Interviewer: The target is an immunity 52 family protein from Gammaproteobacteria: MRFEDGGALVAAIPDVKPIVIRVIQLAVELWPELDWCVLAPKDHYLRTKVFKDRQTVGWVGFCPHVLRAGDFPSADQLIDIPKRGTLIVSCPQVMDEGKRADVQRVAEIDIKLAELGYLPLFMN

The starting minibinder is: QDIEEKFEKLKELVDELFKIIREYIKTGDDRLNYYLEFRAKRSDDSFEFIVFDDDDGDIVFESLRRLYFKQNKKVFKEEEEEEKKK

Computed backbone of the complex, before any changes:
């Protein structure tokens, strides 16, 4: 069986964002010692993130602090995980490391987290 | 309980979670061009584990310290070779 142009196949595949959110949320809930989690494009993680020596929120990340929505106007979603912290969705679609707007959203979130003292060094 | 030991016990779950994410966010070469990092903290130390597809399409678990060292080594090697050309 052959799929035409991929448009019909794409329409049949569910939105991946809720699945990524659920997967990371489950990991955070099942692993109490977990204090950061991030799903990010490889090039962004290695090269285009704002702070080379710190973590990034990437596309979907977990921050072990309660966050105020008013501090993060660029984020698509902030999802509270009671007694654990906040799951941050930076972009409304899958983050594309080649899109300036996506990289800029993540940069703004990372800068604010660093300003609050919530963006950890990646080595400690 | 040791963070690395706990991670090994959860490794099958992490592997399956990554395969699920990969199914929905893959590139044209059927590899996920993303890092999925889990960081766990114990006392005043931390351990980071990065899950990704390597160049052969195999799911690999790597420490952040080792990934960072490899990246810095690559940069230094490139600079050394440029100096030799002068």
């Amino acid at each position: 069986m052959r799929f035409e142009d991929g448009g019909a196949l794409v329409a049949a595949i569910p939105d991946v964002k809720p699945i990524v959110i659920r997967v990371i949320q489950l990991a955070v809930e099942l692993w109490p010692e977990l204090d950061w989690c991030v799903l990010a494009p490889k090039d962004h993680y290695l090269r285009t993130k704002v702070f080379k020596d710190r973590q990034t929120v990437g596309w979907v990340g977990f921050c072990p602090h309660v966050l105020r929505a008013g501090d993060f106007p660029s984020a698509d979603q902030l999802i509270d995980i009671p007694k654990r912290g906040t799951l941050i969705v930076s972009c409304p679609q899958v983050m594309d490391e080649g899109k300036r707007a996506d990289v800029q959203r993540v940069a703004e979130i990372d800068i604010k987290l660093a300003e609050l003292g919530y963006l950890p060094l990646f080595m400690n | 309980q040791d963070i690395e030991e706990k991670f090994e016990k959860l490794k099958e779950l992490v592997d399956e979670l990554f395969k699920i994410i990969r199914e929905y966010i893959k590139t044209g070469d059927d590899r996920l061009n993303y890092y999925l990092e889990f960081r766990a903290k114990r006392s005043d130390d931390s351990f980071e584990f990065i899950v990704f597809d390597d160049d052969d399409g195999d799911i690999v678990f790597e420490s952040l310290r080792r990934l960072y060292f490899k990246q810095n080594k690559k940069v230094f090697k490139e600079e050394e070779e440029e100096e030799k050309k002068k």

Designer: Every structure and binding outcome here is a computational prediction, not an assay result.

Interviewer: Give a verdict on binder mutations Y24->M + F38->N + D44->Q: tighter, looser, or the same binding?

Designer: Far looser, as predicted, with no reliable placement on the target. Originally, Y24 rests against target I13, P14 and V16, and F38 against target A27, L34 and C37, while D44 makes no lasting contact. Putting polar asparagine into a hydrophobic patch is a plausible cause, but the mutations aren't separated.

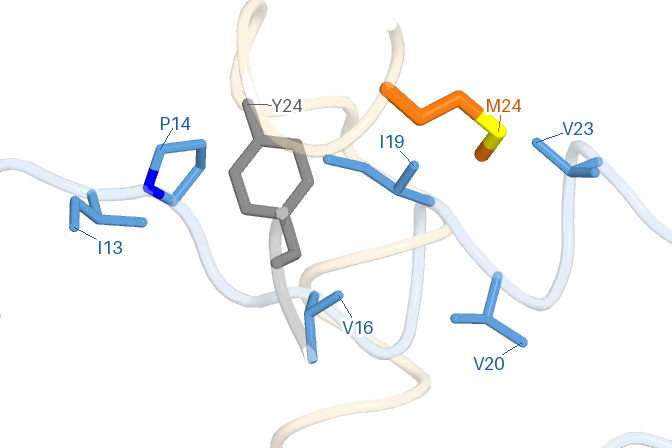
Y24->M laid onto the earlier pose, old side chain gray and new orange, with target residues including I13, P14 and V16 in blue. The close-ups each come from a single predicted structure, whose polar contacts are dashed; only those that persist from model to model count as bonds in the text.

Interviewer: Is binding lost with R39->W + A40->H + L64->E?

Designer: No, it's predicted to be preserved, in a shifted pose. Position 39 loses its salt bridge to target D35 but keeps its backbone hydrogen bonds. H40 hydrogen-bonds to target E33 and D35, while position 64 leaves target Y45 and F122. Gains may offset losses.

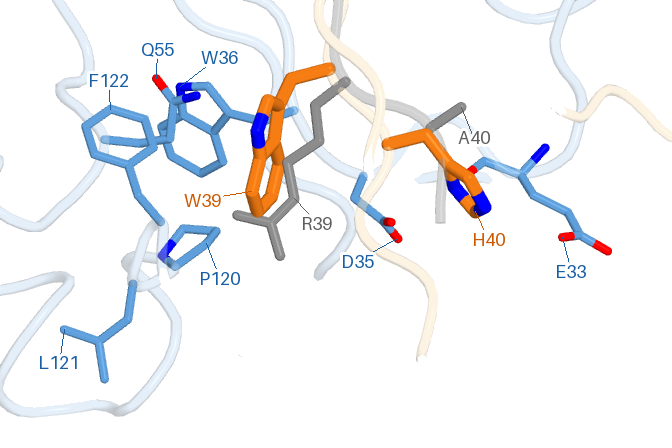
R39->W + A40->H near target E33, D35 and W36.

Interviewer: Judge F7->Y + L10->F + A40->F: does binding drop?

Designer: No, predicted binding climbs, and this mutant becomes the incumbent, the design to build on. In the binder's first helix, Y7 lets go of target W31 while F10 holds it. On the first strand, F40 keeps target W31 and E33 and adds L34. Larger rings may fill this hydrophobic area better, though no single mutation can be credited.

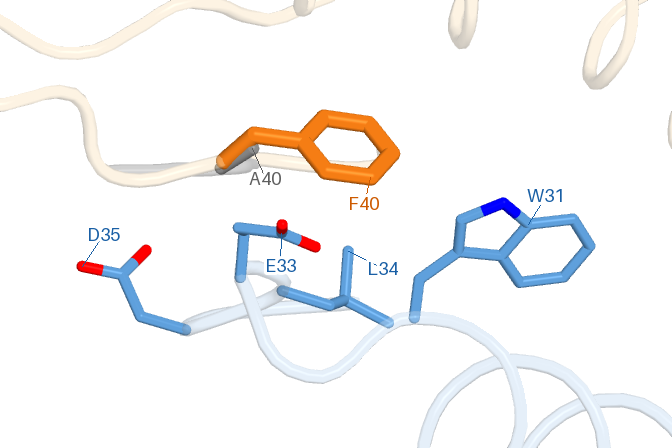
A40->F near target W31, E33 and L34.

Interviewer: Is binding lower or higher after L17->R?

Designer: Lower, by prediction, so leucine stays. This helix position keeps target V23 and adds I19, but neighboring binder residues Y24 and I25 lose contacts. A charged side chain probably suits that nonpolar surface poorly.

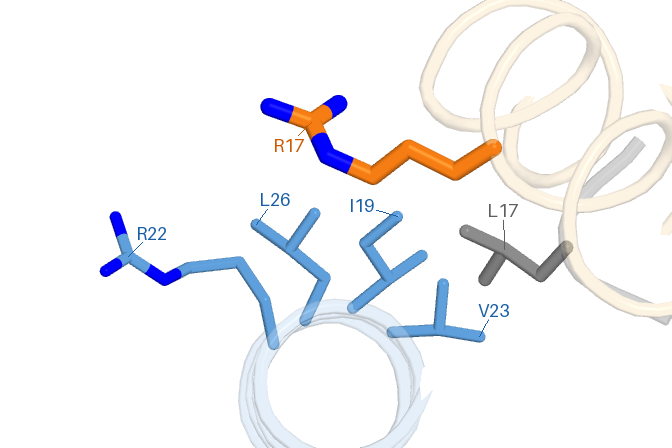
L17->R near target I19 and V23, the old binder laid onto the new pose.

Interviewer: Your verdict on Y24->F: tighter, looser, or the same?

Designer: The same in the model, so the incumbent stands. The ring still lies against target V16 and I19 and adds P14, suggesting the hydroxyl contributes little.

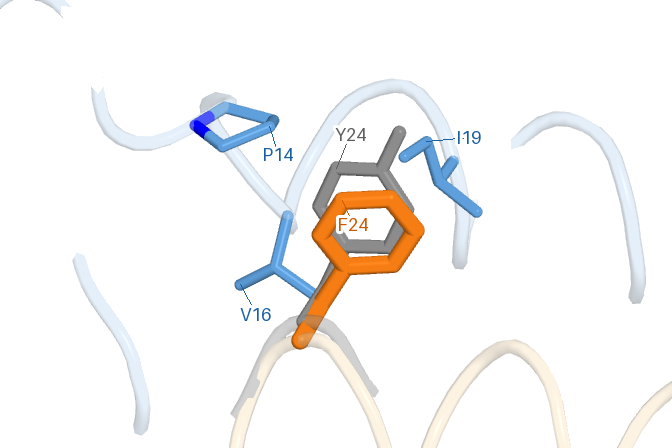
Y24->F beside target P14, V16 and I19.

Interviewer: Is binding lost with I50->V?

Designer: No, it's expected to hold. Shortening this second-strand side chain leaves it only grazing target Y45, so its earlier packing there seems dispensable. The mutation isn't kept.

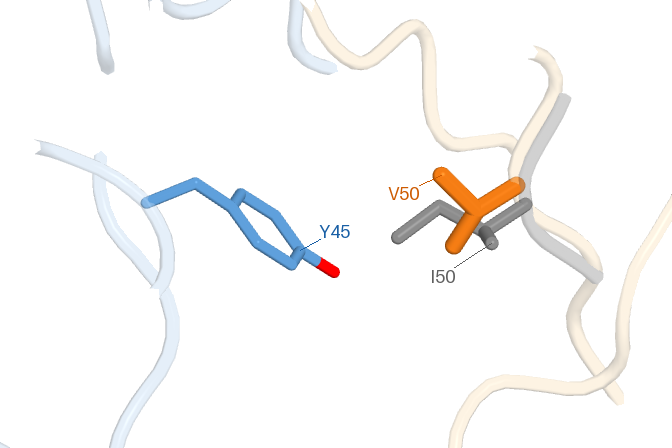
I50->V beside target Y45.

Interviewer: Judge R39->N: does binding drop?

Designer: No, computed binding holds steady, and arginine stays. The pose shifts, and asparagine gives up the salt bridge to target D35, packing with P120 and a hydrogen bond to L121. Backbone pairing with target D35 and W36 survives, and may matter more than the side chain.

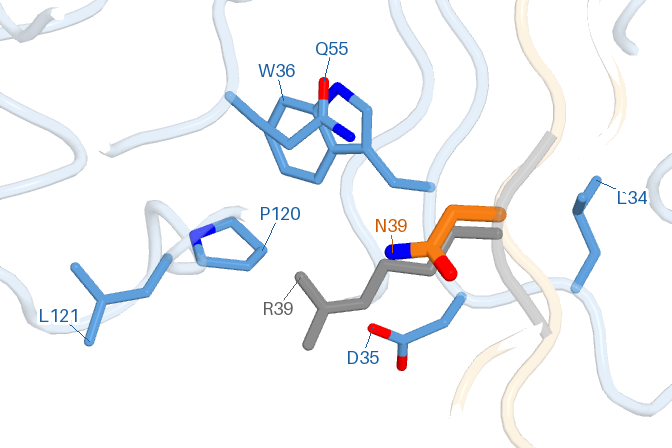
R39->N near target D35, W36, P120 and L121.

Interviewer: Is binding lower or higher after F40->Y?

Designer: Neither; the prediction is essentially the same, and F40 remains. Tyrosine keeps target E33 but loses W31 and L34. As the pose shifts, binder Y7 picks up target W31, perhaps compensating.

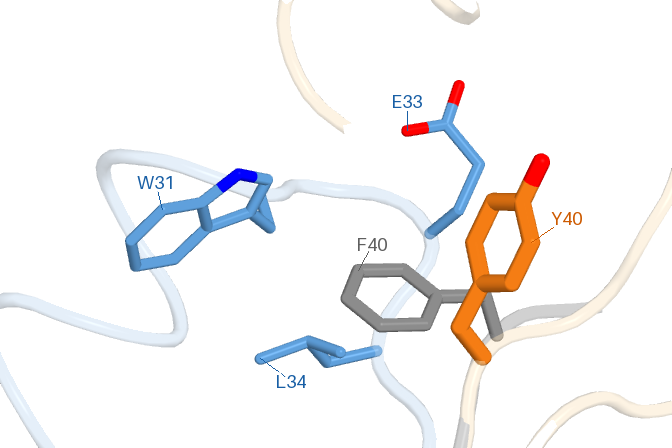
F40->Y beside target W31, E33 and L34.

Interviewer: Tighter, looser, or the same with L64->N?

Designer: The same, as modelled, leaving the incumbent in place. The binder shifts, and this second-helix position loses target Y45, F122 and M123. As the earlier glutamate also suggests, that hydrophobic contact appears optional.

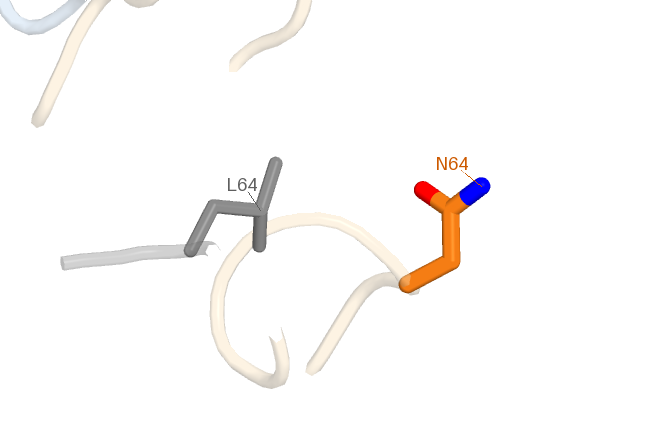
L64->N, the old binder laid onto the new pose, with no target residue close enough to draw.

Interviewer: Is binding lost with Q1->H + F10->V + Y68->H?

Designer: No, predicted binding is preserved, and none is adopted. Position 1 loses a glancing contact with target E33, V10 still meets target W31, and H68 keeps target F122 but not L46. A ring at position 10 seems unnecessary in this combination.

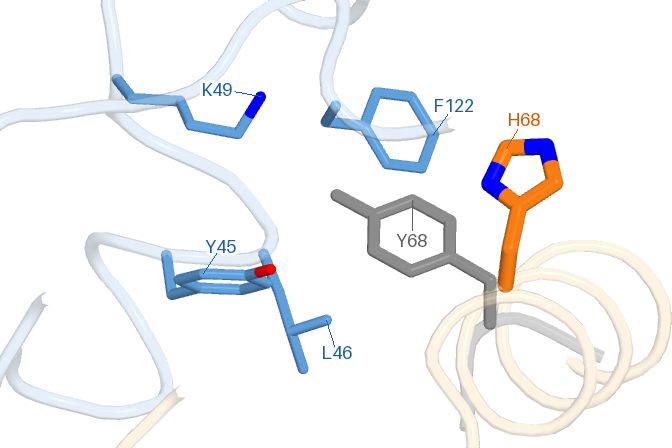
Y68->H near target L46 and F122.

Interviewer: Judge Y34->F + Y35->L + R39->N: does binding drop?

Designer: No, it's predicted to hold steady, so the incumbent continues. Without its hydroxyl, position 34 loses the hydrogen bond to target M95. L35 loses target L46, and N39 again lacks the salt bridge. The pose shifts, but the strand's backbone pairing and much of its packing persist, which may explain the tolerance.

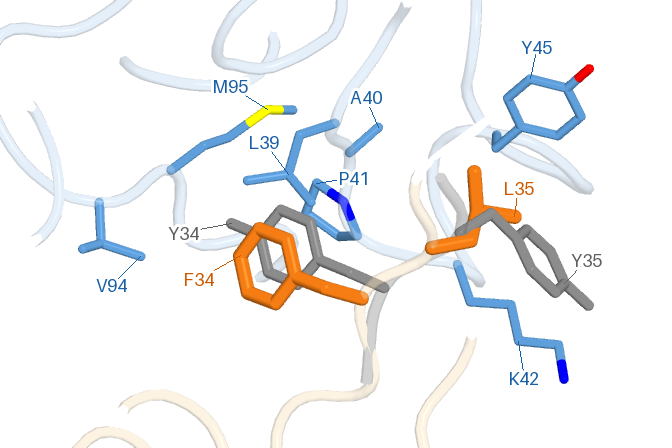
Y34->F + Y35->L near target P41, K42, Y45 and M95.

Interviewer: Is binding lower or higher after L13->F + L17->F + I25->A?

Designer: Neither, by prediction, and nothing carries forward. F13 spreads across target V23, L26, A27 and W31, and F17 adds target V20 and I24. However, A25 gives up target V16 and V94, so the changes along this helix may cancel.

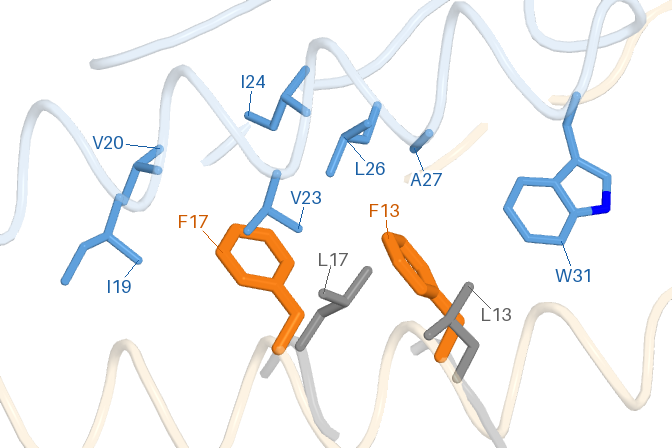
L13->F + L17->F near target V20, V23, L26 and W31.

Interviewer: Your verdict on I20->V?

Designer: The same computed binding, so isoleucine stays. Either side chain only brushes target I19, apparently leaving little to lose with one methyl group.

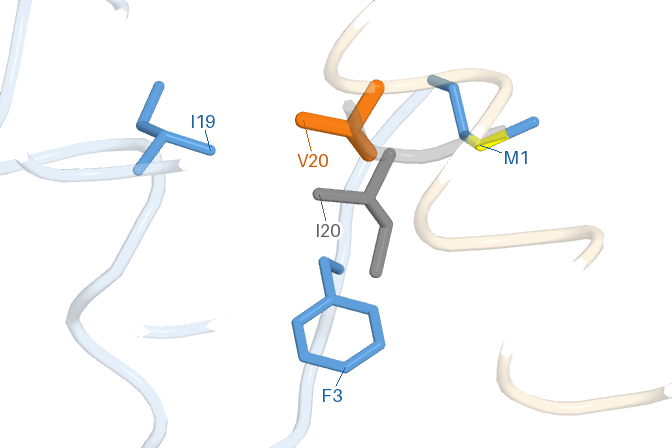
I20->V with target M1, F3 and I19.

Interviewer: Is binding lost with E37->I?

Designer: No, a gain is predicted, making this the incumbent. This strand position gives up hydrogen bonds to target Y45 and Q55, yet keeps backbone pairing with V38 and packing against Y45. Isoleucine favors strands and may be easier to bury than charged glutamate. The pose also shifts, bringing binder K6 to target L26, E29 and L30, but similar shifts accompany mutants with no gain.

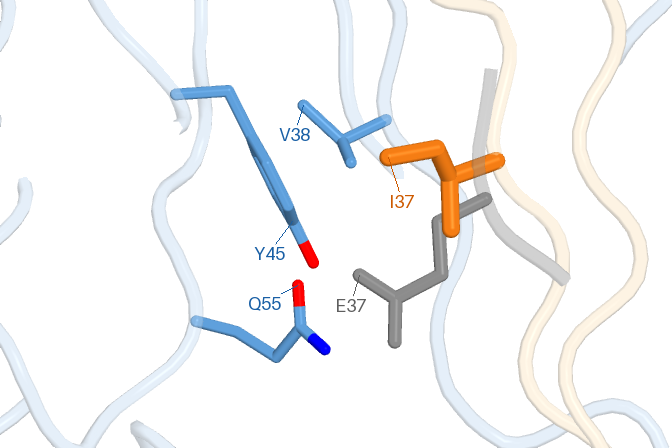
E37->I beside target V38, Y45 and Q55.

Interviewer: Judge Q1->S + L17->V + D30->K: does binding drop?

Designer: Yes, modelled binding drops, and the mutant is discarded. Position 1 has little contact to lose. L17 sits against target V16 and V20, whereas V17 only skims target V23. In a loop, K30 gains a salt bridge to target D96, but the pose shifts and binder K6 loses its bridge to target E29. Shorter reach at 17 could contribute, though it isn't isolated.

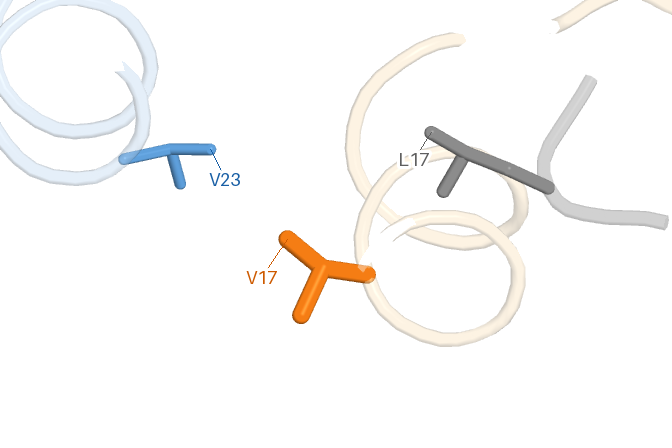
L17->V near target V23, the old binder laid onto the new pose.

Interviewer: Is binding lower or higher after E16->L?

Designer: Lower in the prediction, so glutamate stays. Leucine keeps target I19 and adds R22 and V23. Along the same helix, binder K9 and E12 gain salt bridges while K6 loses its own, and Y7 leaves target L30. These exchanges don't clearly explain the decline.

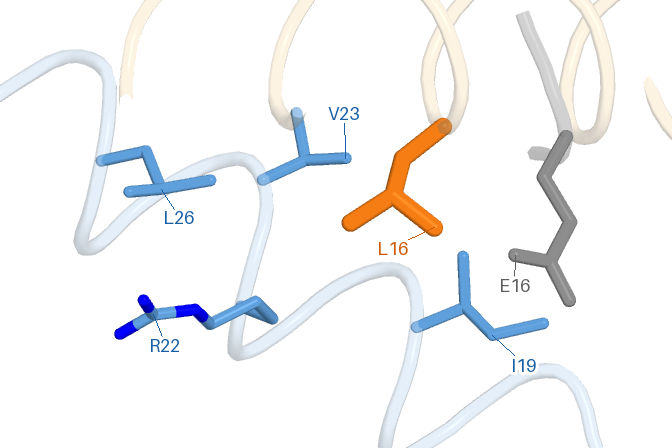
E16->L near target I19, R22 and V23, the old binder laid onto the new pose.

Interviewer: Which design is best overall?

Designer: The one carrying F7->Y + L10->F + E37->I + A40->F, predicted to bind far better than the start: QDIEEKYEKFKELVDELFKIIREYIKTGDDRLNYYLIFRFKRSDDSFEFIVFDDDDGDIVFESLRRLYFKQNKKVFKEEEEEEKKK

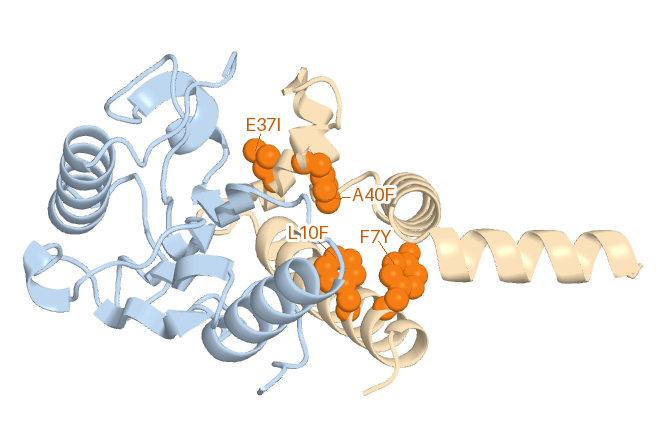
The final complex, target pale blue and binder pale orange, with side chains that differ from the start as orange spheres.

Interviewer: What does this target want from a binder?

Designer: The predictions favor backbone pairing between binder residues 33 to 41 and target residues 33 to 42, supported by hydrophobic side chains. That means isoleucine over glutamate at 37 against target Y45, with rings at 34 near target P41, at 38 near target L34, and at 40 near target W31.

They also favor a nonpolar face on the binder's first helix, with positions 10, 13, 17, 20 and 24 covering the target from I13 to W31. Binder positions 39, 50 and 64 tolerate the substitutions tried.

The predictions argue against arginine at 17 and leucine at 16 and, less certainly because other mutations accompany them, against shortening 17 or making 38 polar. Extra contacts alone don't ensure tighter predicted binding.